The target was a putative nucleic acid-binding protein from Actinomycetes, possibly just one domain of it.

Target sequence: MTIAVLDANVLIPNALCDLLLRLAEEDLLQPRWSPHIMEEMQRHLPSADPQALRRRVNAMNTAFEDAMVIGYDELIVQMTDHPKDRHVLAAAIRADADLIITCNLRDFPAESCDLHGIEVQHPDDFLLDLLEREPAAIHRVILQ

Starting minibinder sequence: SLSISEQKSQRIKDMFGDFVPDDADQLKLRIDHLEKILSKHPKKKPAALLQQIIDELKEMYKKMQ

Folding the sequences together gives this model.
């Protein structure tokens, strides 16, 4: 079971976020996120209603009770990846994550993440790898 | 009472507020997303299966029109 930190940029596009959370409901990943990731997601969603965004965050945390990662601030100063994304890597270390799923691979050089046993993967490659390994499960999830 | 499928749909709606994952617009977004993946990765081993899934979704979409 893969423990994966979901970067804000994979939570912002509706179709991608919906798919990742449906995969998580089927235990094809265990999602992790942080207060900083949720704040970034909310800043980038076009919204007519801030209360609707709060309801979404609350619903995500209710559905995935173990997903919220806290207590990583002291790790941030030790990170060597792109400064604006160090909080993501720090959260991944705090959560003992296997993987960071992000569209911005450039911000997470392999030498920064391999030291901690954390892989970084684009969501397209994550989906394609799952499709190869678990074709029947992915077929069911996508066609729900 | 809600079936298991209806419970999953309600749970997803609860997560996204007013998001309705089984309407035609949301199905179109799913199709567009998967087609983009396939266009970027046409030579990957699961590409044929991904194309099959896209074709099935397009049939579902056509029936909703």
């Amino acid at each position: 079971m893969t423990i994966a930190v979901l970067d804000a940029n994979v939570l912002i596009p509706n179709a991608l976020c919906d798919l990742l959370l449906r995969l998580a409901e089927e235990d094809l990943l265990q999602p992790r996120w942080s207060p900083h990731i949720m704040e970034e997601m909310q800043r980038h969603l076009p919204s007519a209603d801030p209360q609707a965004l709060r309801r979404r965050v609350n619903a995500m945390n209710t559905a995935f009770e173990d997903a919220m990662v806290i207590g990583y601030d002291e790790l941030i100063v030790q990170m060597t990846d792109h400064p604006k994304d160090r909080h993501v890597l720090a959260a991944a270390i705090r959560a003992d994550a296997d993987l960071i799923i992000t569209c911005n691979l450039r911000d997470f050089p392999a030498e920064s993440c391999d030291l901690h046993g954390i892989e970084v993967q684009h969501p397209d490659d994550f989906l394609l790898d799952l499709l190869e390994r678990e074709p029947a499960a992915i077929h069911r999830v996508i066609l729900q | 009472s809600l079936s298991i499928s209806e419970q999953k749909s309600q749970r997803i709606k609860d997560m996204f507020g007013d998001f309705v994952p089984d309407d035609a617009d949301q199905l179109k977004l799913r199709i567009d997303h998967l087609e983009k993946i396939l266009s970027k990765h046409p030579k990957k081993k699961p590409a044929a299966l991904l194309q099959q899934i896209i074709d099935e979704l397009k049939e579902m979409y056509k029936k909703m029109q």

Every structure and binding outcome here was predicted by computer, and none was measured.

## Mutant 1: S9R and R11I

What the binder substitutions S9R and R11I did to predicted binding was weaken it. Neither first-helix position had touched the target steadily. R9 formed salt bridges with target E25 and E26, and I11 rested against target A59, T62 and A63, so the added contacts did not explain the decline.

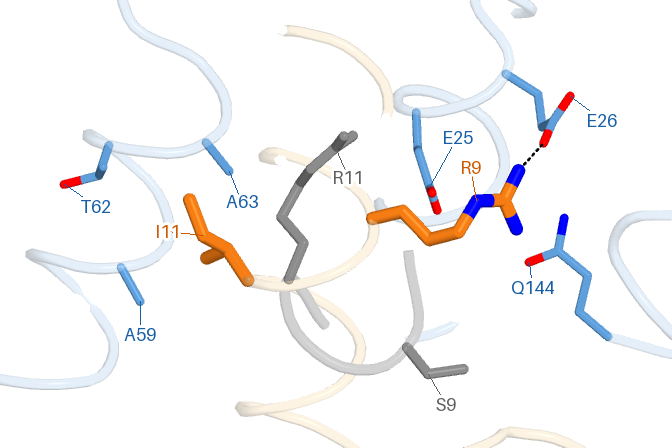
S9R and R11I near target E25, E26, A59, T62 and A63, with old side chains gray, new ones orange and target residues blue. Here and below, any dashes link polar atoms that lie close in one sampled model; the description keeps to bonds found in a majority of the models.

## Mutant 2: R30H and K45R

Honestly, the R30H/K45R mutant looked like a big step backward in predicted binding. In the second helix, R30 had paired with target D18, lain against target I142 and hydrogen-bonded to its backbone. Histidine, shorter and mostly neutral, managed only a hydrogen bond to target D18 and contact with target A15. In the loop, R45 kept the salt bridge to target E132 but packed less. Position 30 was the likelier cause.

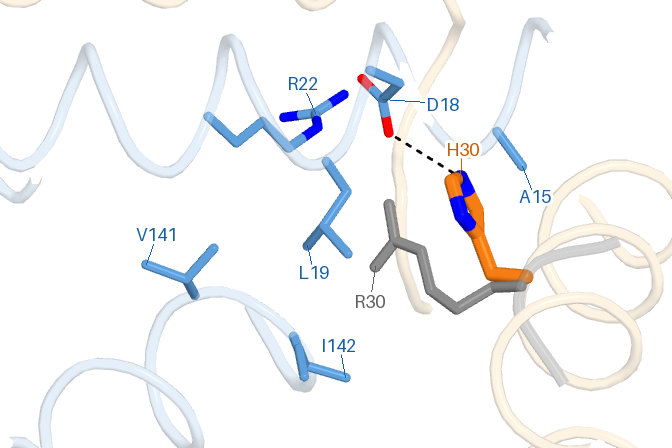
R30H among target A15, D18, R22 and I142.

## Mutant 3: R30H and I37Y

Introduced into the running best, R30H and I37Y produced a large predicted loss in binding. The complex could not be modelled reliably. Both second-helix residues had engaged the target, I37 at its D124 and L128, so either substitution could have been responsible.

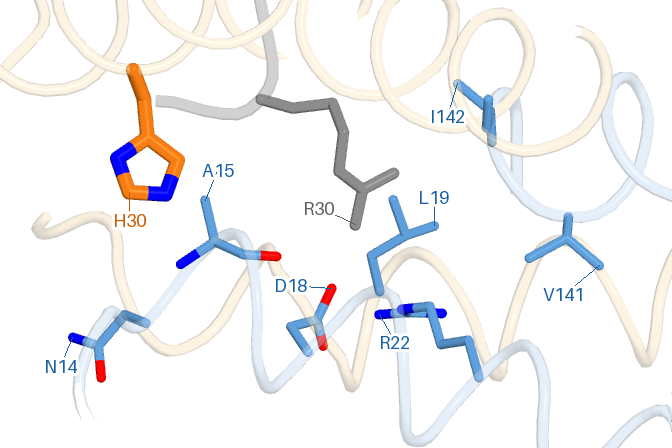
R30H overlaid on the running best's pose, near target A15, D18, R22 and I142.

## Mutant 4: R30P and E56K

What R30P and E56K did to expected binding was weaken it sharply. No dependable pose emerged. Proline cannot form a salt bridge and tends to disrupt helices, while lysine reversed the charge of a third-helix residue that had hydrogen-bonded to target H139. Their effects could not be separated.

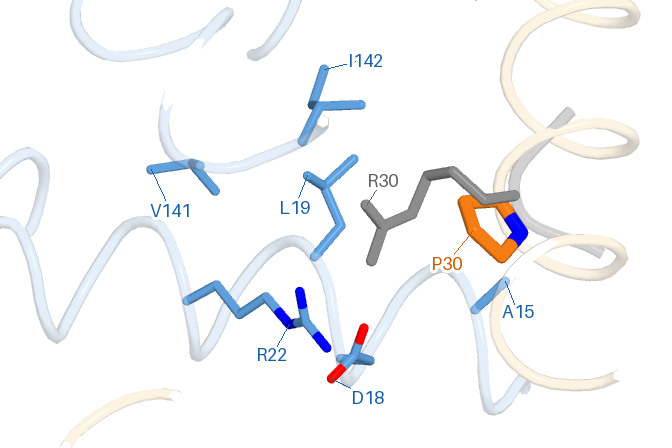
R30P beside target D18, R22 and I142.

## Mutant 5: L50I

Honestly, the L50I mutant looked like a major setback for predicted binding. L50, in the third helix, had leaned on target L131, and with isoleucine the binder's placement became uncertain. The two are equal in size, but isoleucine branches nearer the backbone, so shape probably mattered here.

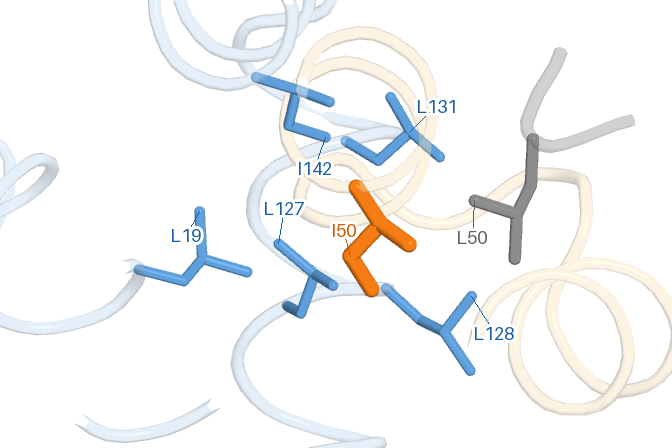
L50I overlaid on the running best's pose, near target L127, L128 and L131.

## Mutant 6: R11K and H41F

In the running best, R11K and H41F produced a steep drop in computed binding. K11 picked up target T62, and the loop's F41 sat against target L128 as histidine had. However, binder R30, H33 and L34 each lost a contact, suggesting that the pair unsettled the second helix.

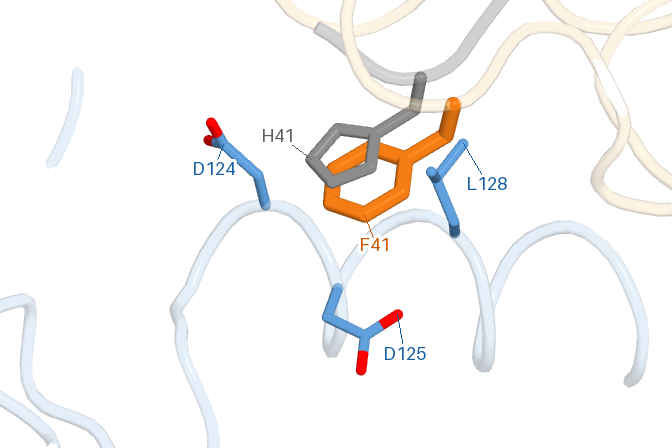
H41F next to target D124, D125 and L128.

## Mutant 7: F16M and I53W

What F16M and I53W did to predicted binding was greatly weaken it. The first helix's F16 had nestled among target C17, D18, L21 and R56, and the third helix's I53 against target H139 and I142. The mutant had no trustworthy pose. Losing a flat ring, adding a bulky one, or both may have spoiled the fit.

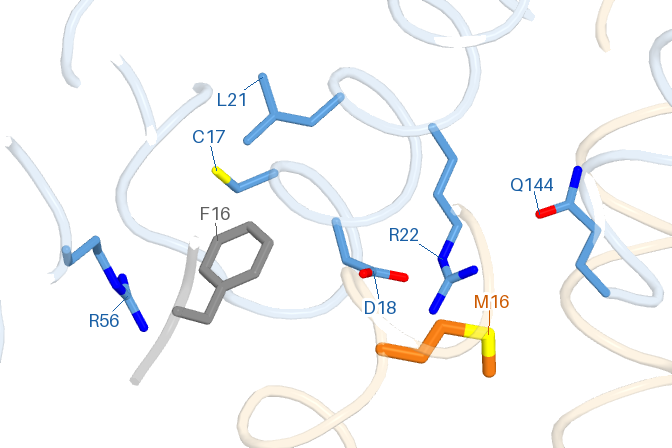
F16M overlaid on the running best's pose, among target C17, D18, L21 and R56.

## Mutant 8: R30K and H33L

Honestly, the R30K/H33L mutant looked like a wash in the predictions, and it was not kept. K30 preserved the salt bridge to target D18, though not the contacts with target I142. L33 covered target A15 and L16 as histidine had. The contrast with the histidine and proline mutants suggested that positive charge mattered at position 30, although new contacts from binder G17 and F19 may have compensated too.

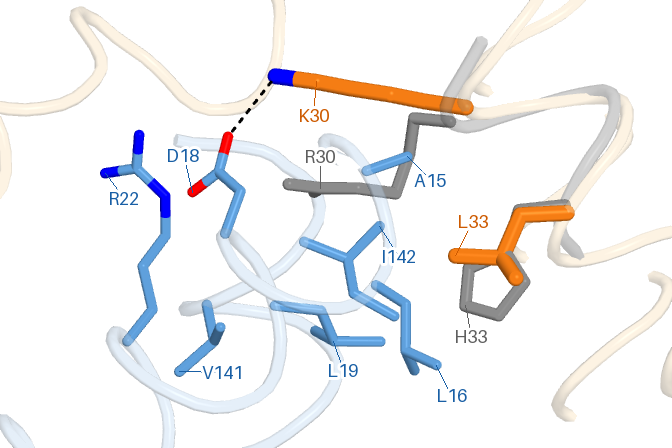
R30K and H33L near target A15, L16, D18 and I142.

## Mutant 9: R11I and K45P

Introduced into the running best, R11I and K45P produced a large loss in modelled binding. I11 again met target A59, T62 and A63, while P45 touched target E132 without lysine's salt bridge. The pose shifted, and binder R30 lost its hydrogen bond to target I142. Neither substitution could be singled out.

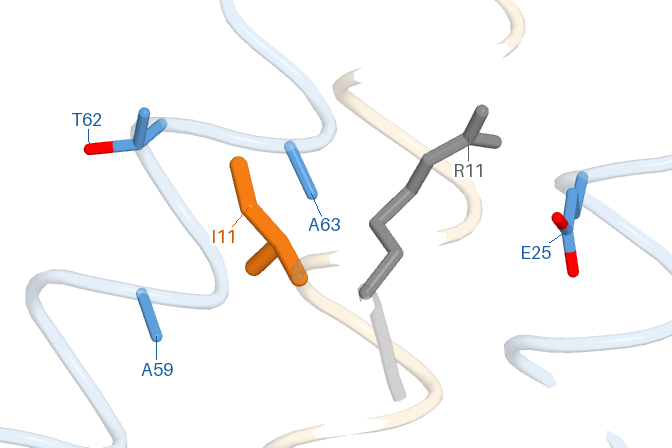
R11I near target E25, A59, T62 and A63.

## Mutant 10: L49K

What L49K did to predicted binding was strengthen it. The third-helix leucine had touched target L131 and P135. Lysine kept L131 and reached target H139, packing against it and forming a hydrogen bond, while binder E56 stopped packing there. A greasy stem with a polar tip apparently suited this spot. The mutant became the running best.

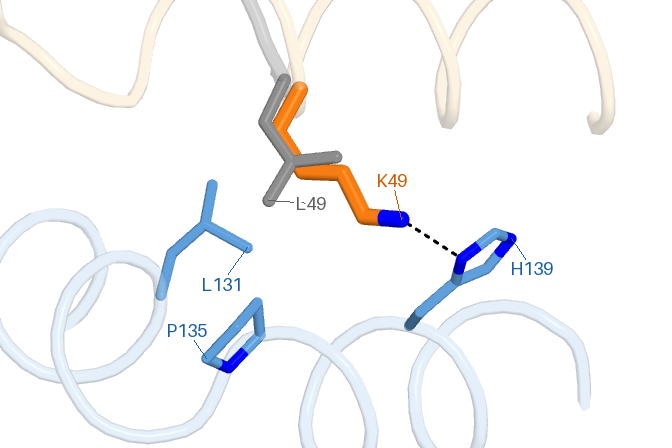
L49K with target L131, P135 and H139.

## Mutant 11: D18L and F19S

Honestly, the D18L/F19S mutant looked like a step backward in computed binding. In the running best, the binder's loop residue D18 formed a salt bridge with target R55, and its F19 lay against target A52, L53 and R56. Neither replacement held a steady contact, and binder S9, R11 and K49 lost polar interactions. The loop probably needed its charge, its ring or both.

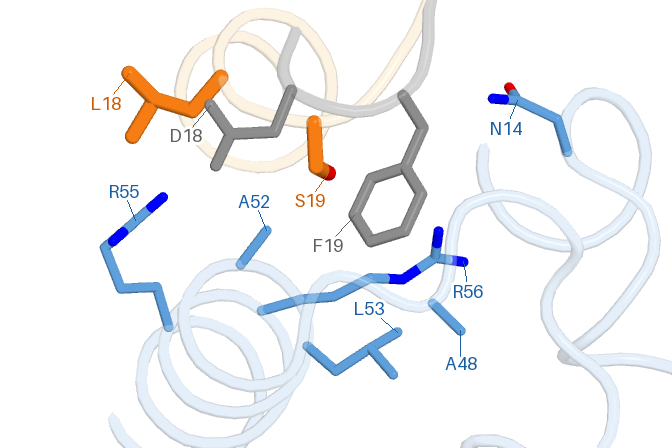
D18L and F19S near target A52, L53, R55 and R56.

## Mutant 12: I37Y

Introduced alone into the running best, I37Y produced a severe loss in predicted binding. No convincing complex was found. Tyrosine was probably too large for the space isoleucine had filled against target D124 and L128, which may also have hurt mutant 3.

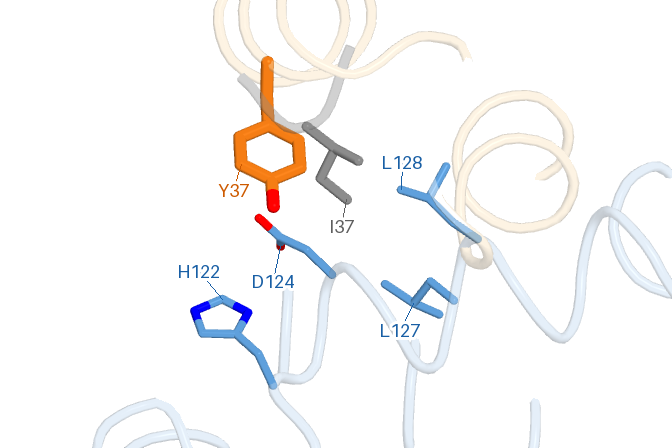
I37Y overlaid on the running best's pose, near target H122, D124, L127 and L128.

## Mutant 13: K8L and D18S

What K8L and D18S did to expected binding was weaken it. In the first helix, L8 kept lysine's contact with target E25 and added target A63. S18 let go of target A52 and R55, and binder R11 lost its salt bridge to target E25. As in mutant 11, removing the binder's aspartate accompanied a decline, though neither mutant isolated it.

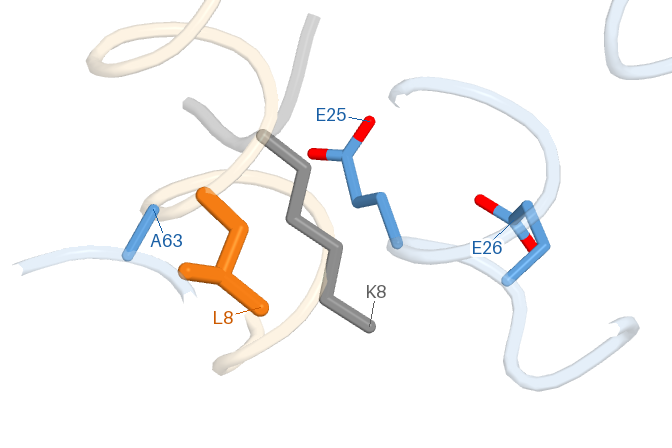
K8L beside target E25, E26 and A63.

## Mutant 14: V20A and K45P

Honestly, the V20A/K45P mutant looked like an improvement in predicted binding. A20 gave up valine's contact with target N14, and P45 stayed against target E132 without the salt bridge. The contacts did not explain the gain. Proline may have stiffened its loop, but K45P had fared poorly alongside R11I, so context mattered. Both loop substitutions joined L49K in the running best.

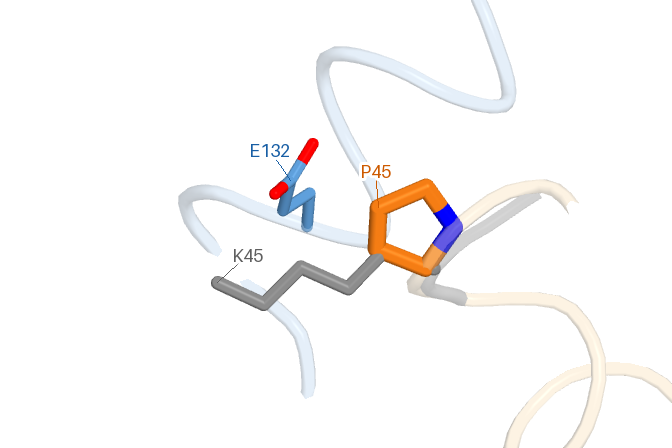
K45P next to target E132.

## Mutant 15: S9R and L29E

Introduced into the running best, S9R and L29E produced a predicted loss in binding. R9 traded serine's hydrogen bond to target R22 for contact with target Q144. In the second helix, L29 had packed against target N14, which glutamate only grazed, and binder P21 and Q26 lost hold of it too. Either substitution could have contributed.

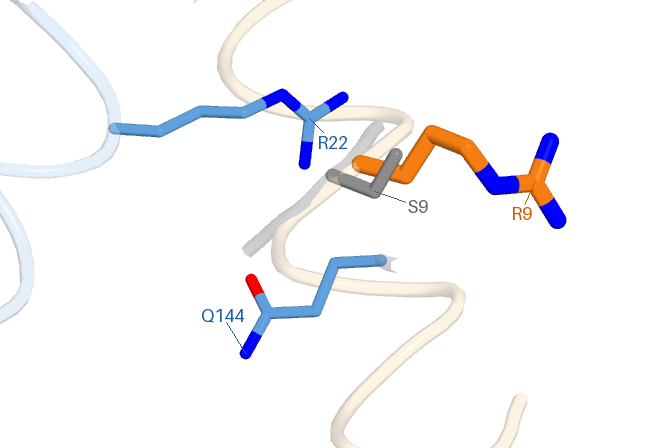
S9R near target R22 and Q144.

## Mutant 16: R11I

What R11I alone did to computed binding was weaken it. R11 now formed a salt bridge with target E25, which isoleucine exchanged for contact with target A59. Binder K8 also lost its bridge to target E26. Every mutant carrying R11I had declined, suggesting that a hydrophobic residue suited this acidic neighborhood poorly.

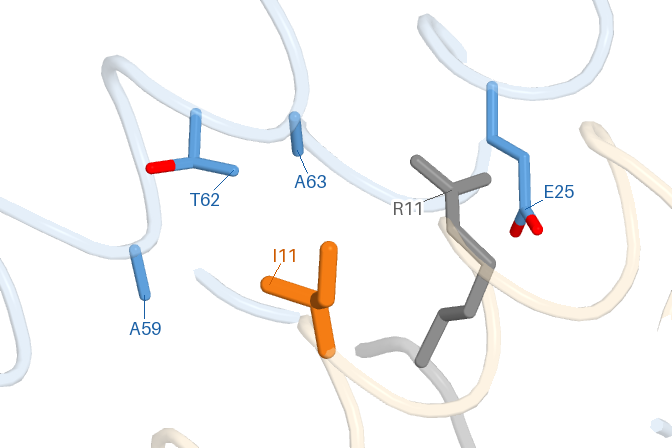
R11I among target E25, A59, T62 and A63.

## Mutant 17: L29H and R30Q

Honestly, the L29H/R30Q mutant looked like a step backward in modelled binding. H29 left target N14 and just brushed target A15. Neutral Q30 hydrogen-bonded to that alanine's backbone but lost the salt bridge to target D18 and the contacts with target I142 and Q144. This fitted a need for positive charge at position 30, though L29H may have shared the blame.

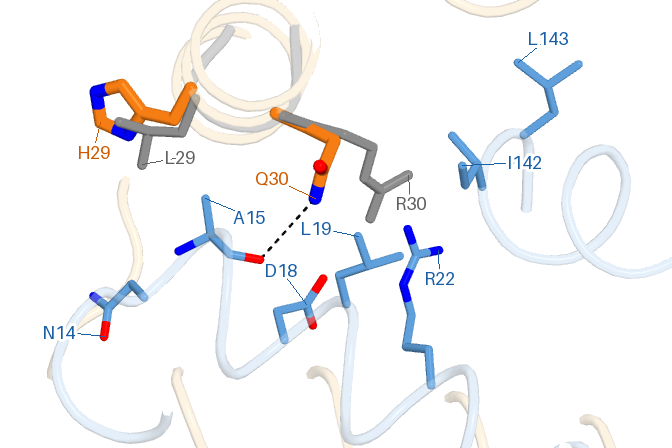
L29H and R30Q near target N14, A15, D18 and I142.

## Mutant 18: H41N

Introduced into the running best, H41N produced no net change in predicted binding and was not kept. Asparagine touched target L128 as histidine had, although binder K40 lost its salt bridge to target D124. A smaller polar residue was apparently tolerated here.

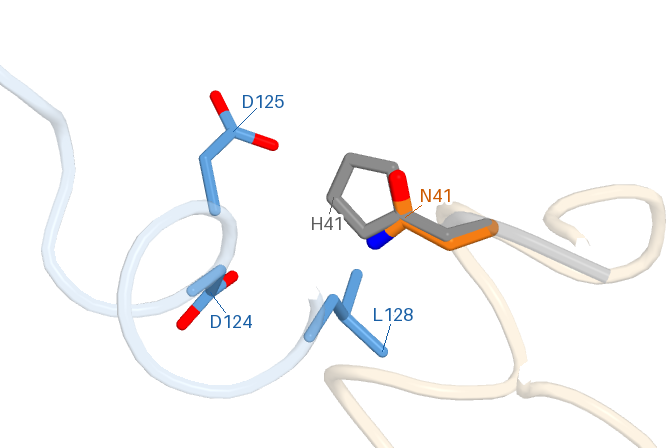
H41N beside target D124, D125 and L128.

## What the predictions favored

The best design overall was mutant 14, carrying V20A, K45P and L49K. It had a confidently modelled interface and was predicted to bind far better than the start.

Final sequence: SLSISEQKSQRIKDMFGDFAPDDADQLKLRIDHLEKILSKHPKKPPAAKLQQIIDELKEMYKKMQ

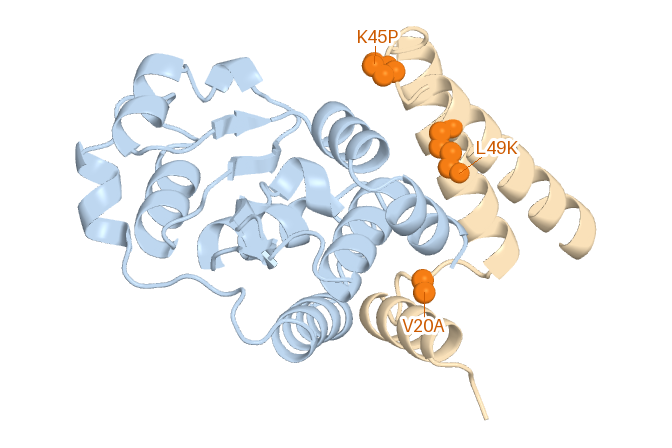
The final complex, with the target pale blue, the binder pale orange and the side chains that differ from the start as orange spheres.

The predictions favored closely fitting hydrophobic side chains on the binder: I37 against target L128, L50 against target L131, and I53 with the untested L34 and L57 around target I142. Binder F16 and F19 supplied aromatic rings near target R56, and L29 covered target N14, though these were only changed in pairs.

Around that packing, they favored binder arginine or lysine at 30 for target D18, arginine at 11 for target E25, aspartate at 18 for target R55, and lysine at 49 for target H139. Alanine at 20 and proline at 45 were favored as a pair.

The clearest things to avoid were tyrosine at binder position 37 and isoleucine at 50 or 11. Mutants that removed the charge at 18 or 30, or put arginine at 9, were also consistently disfavored, though each carried a second substitution.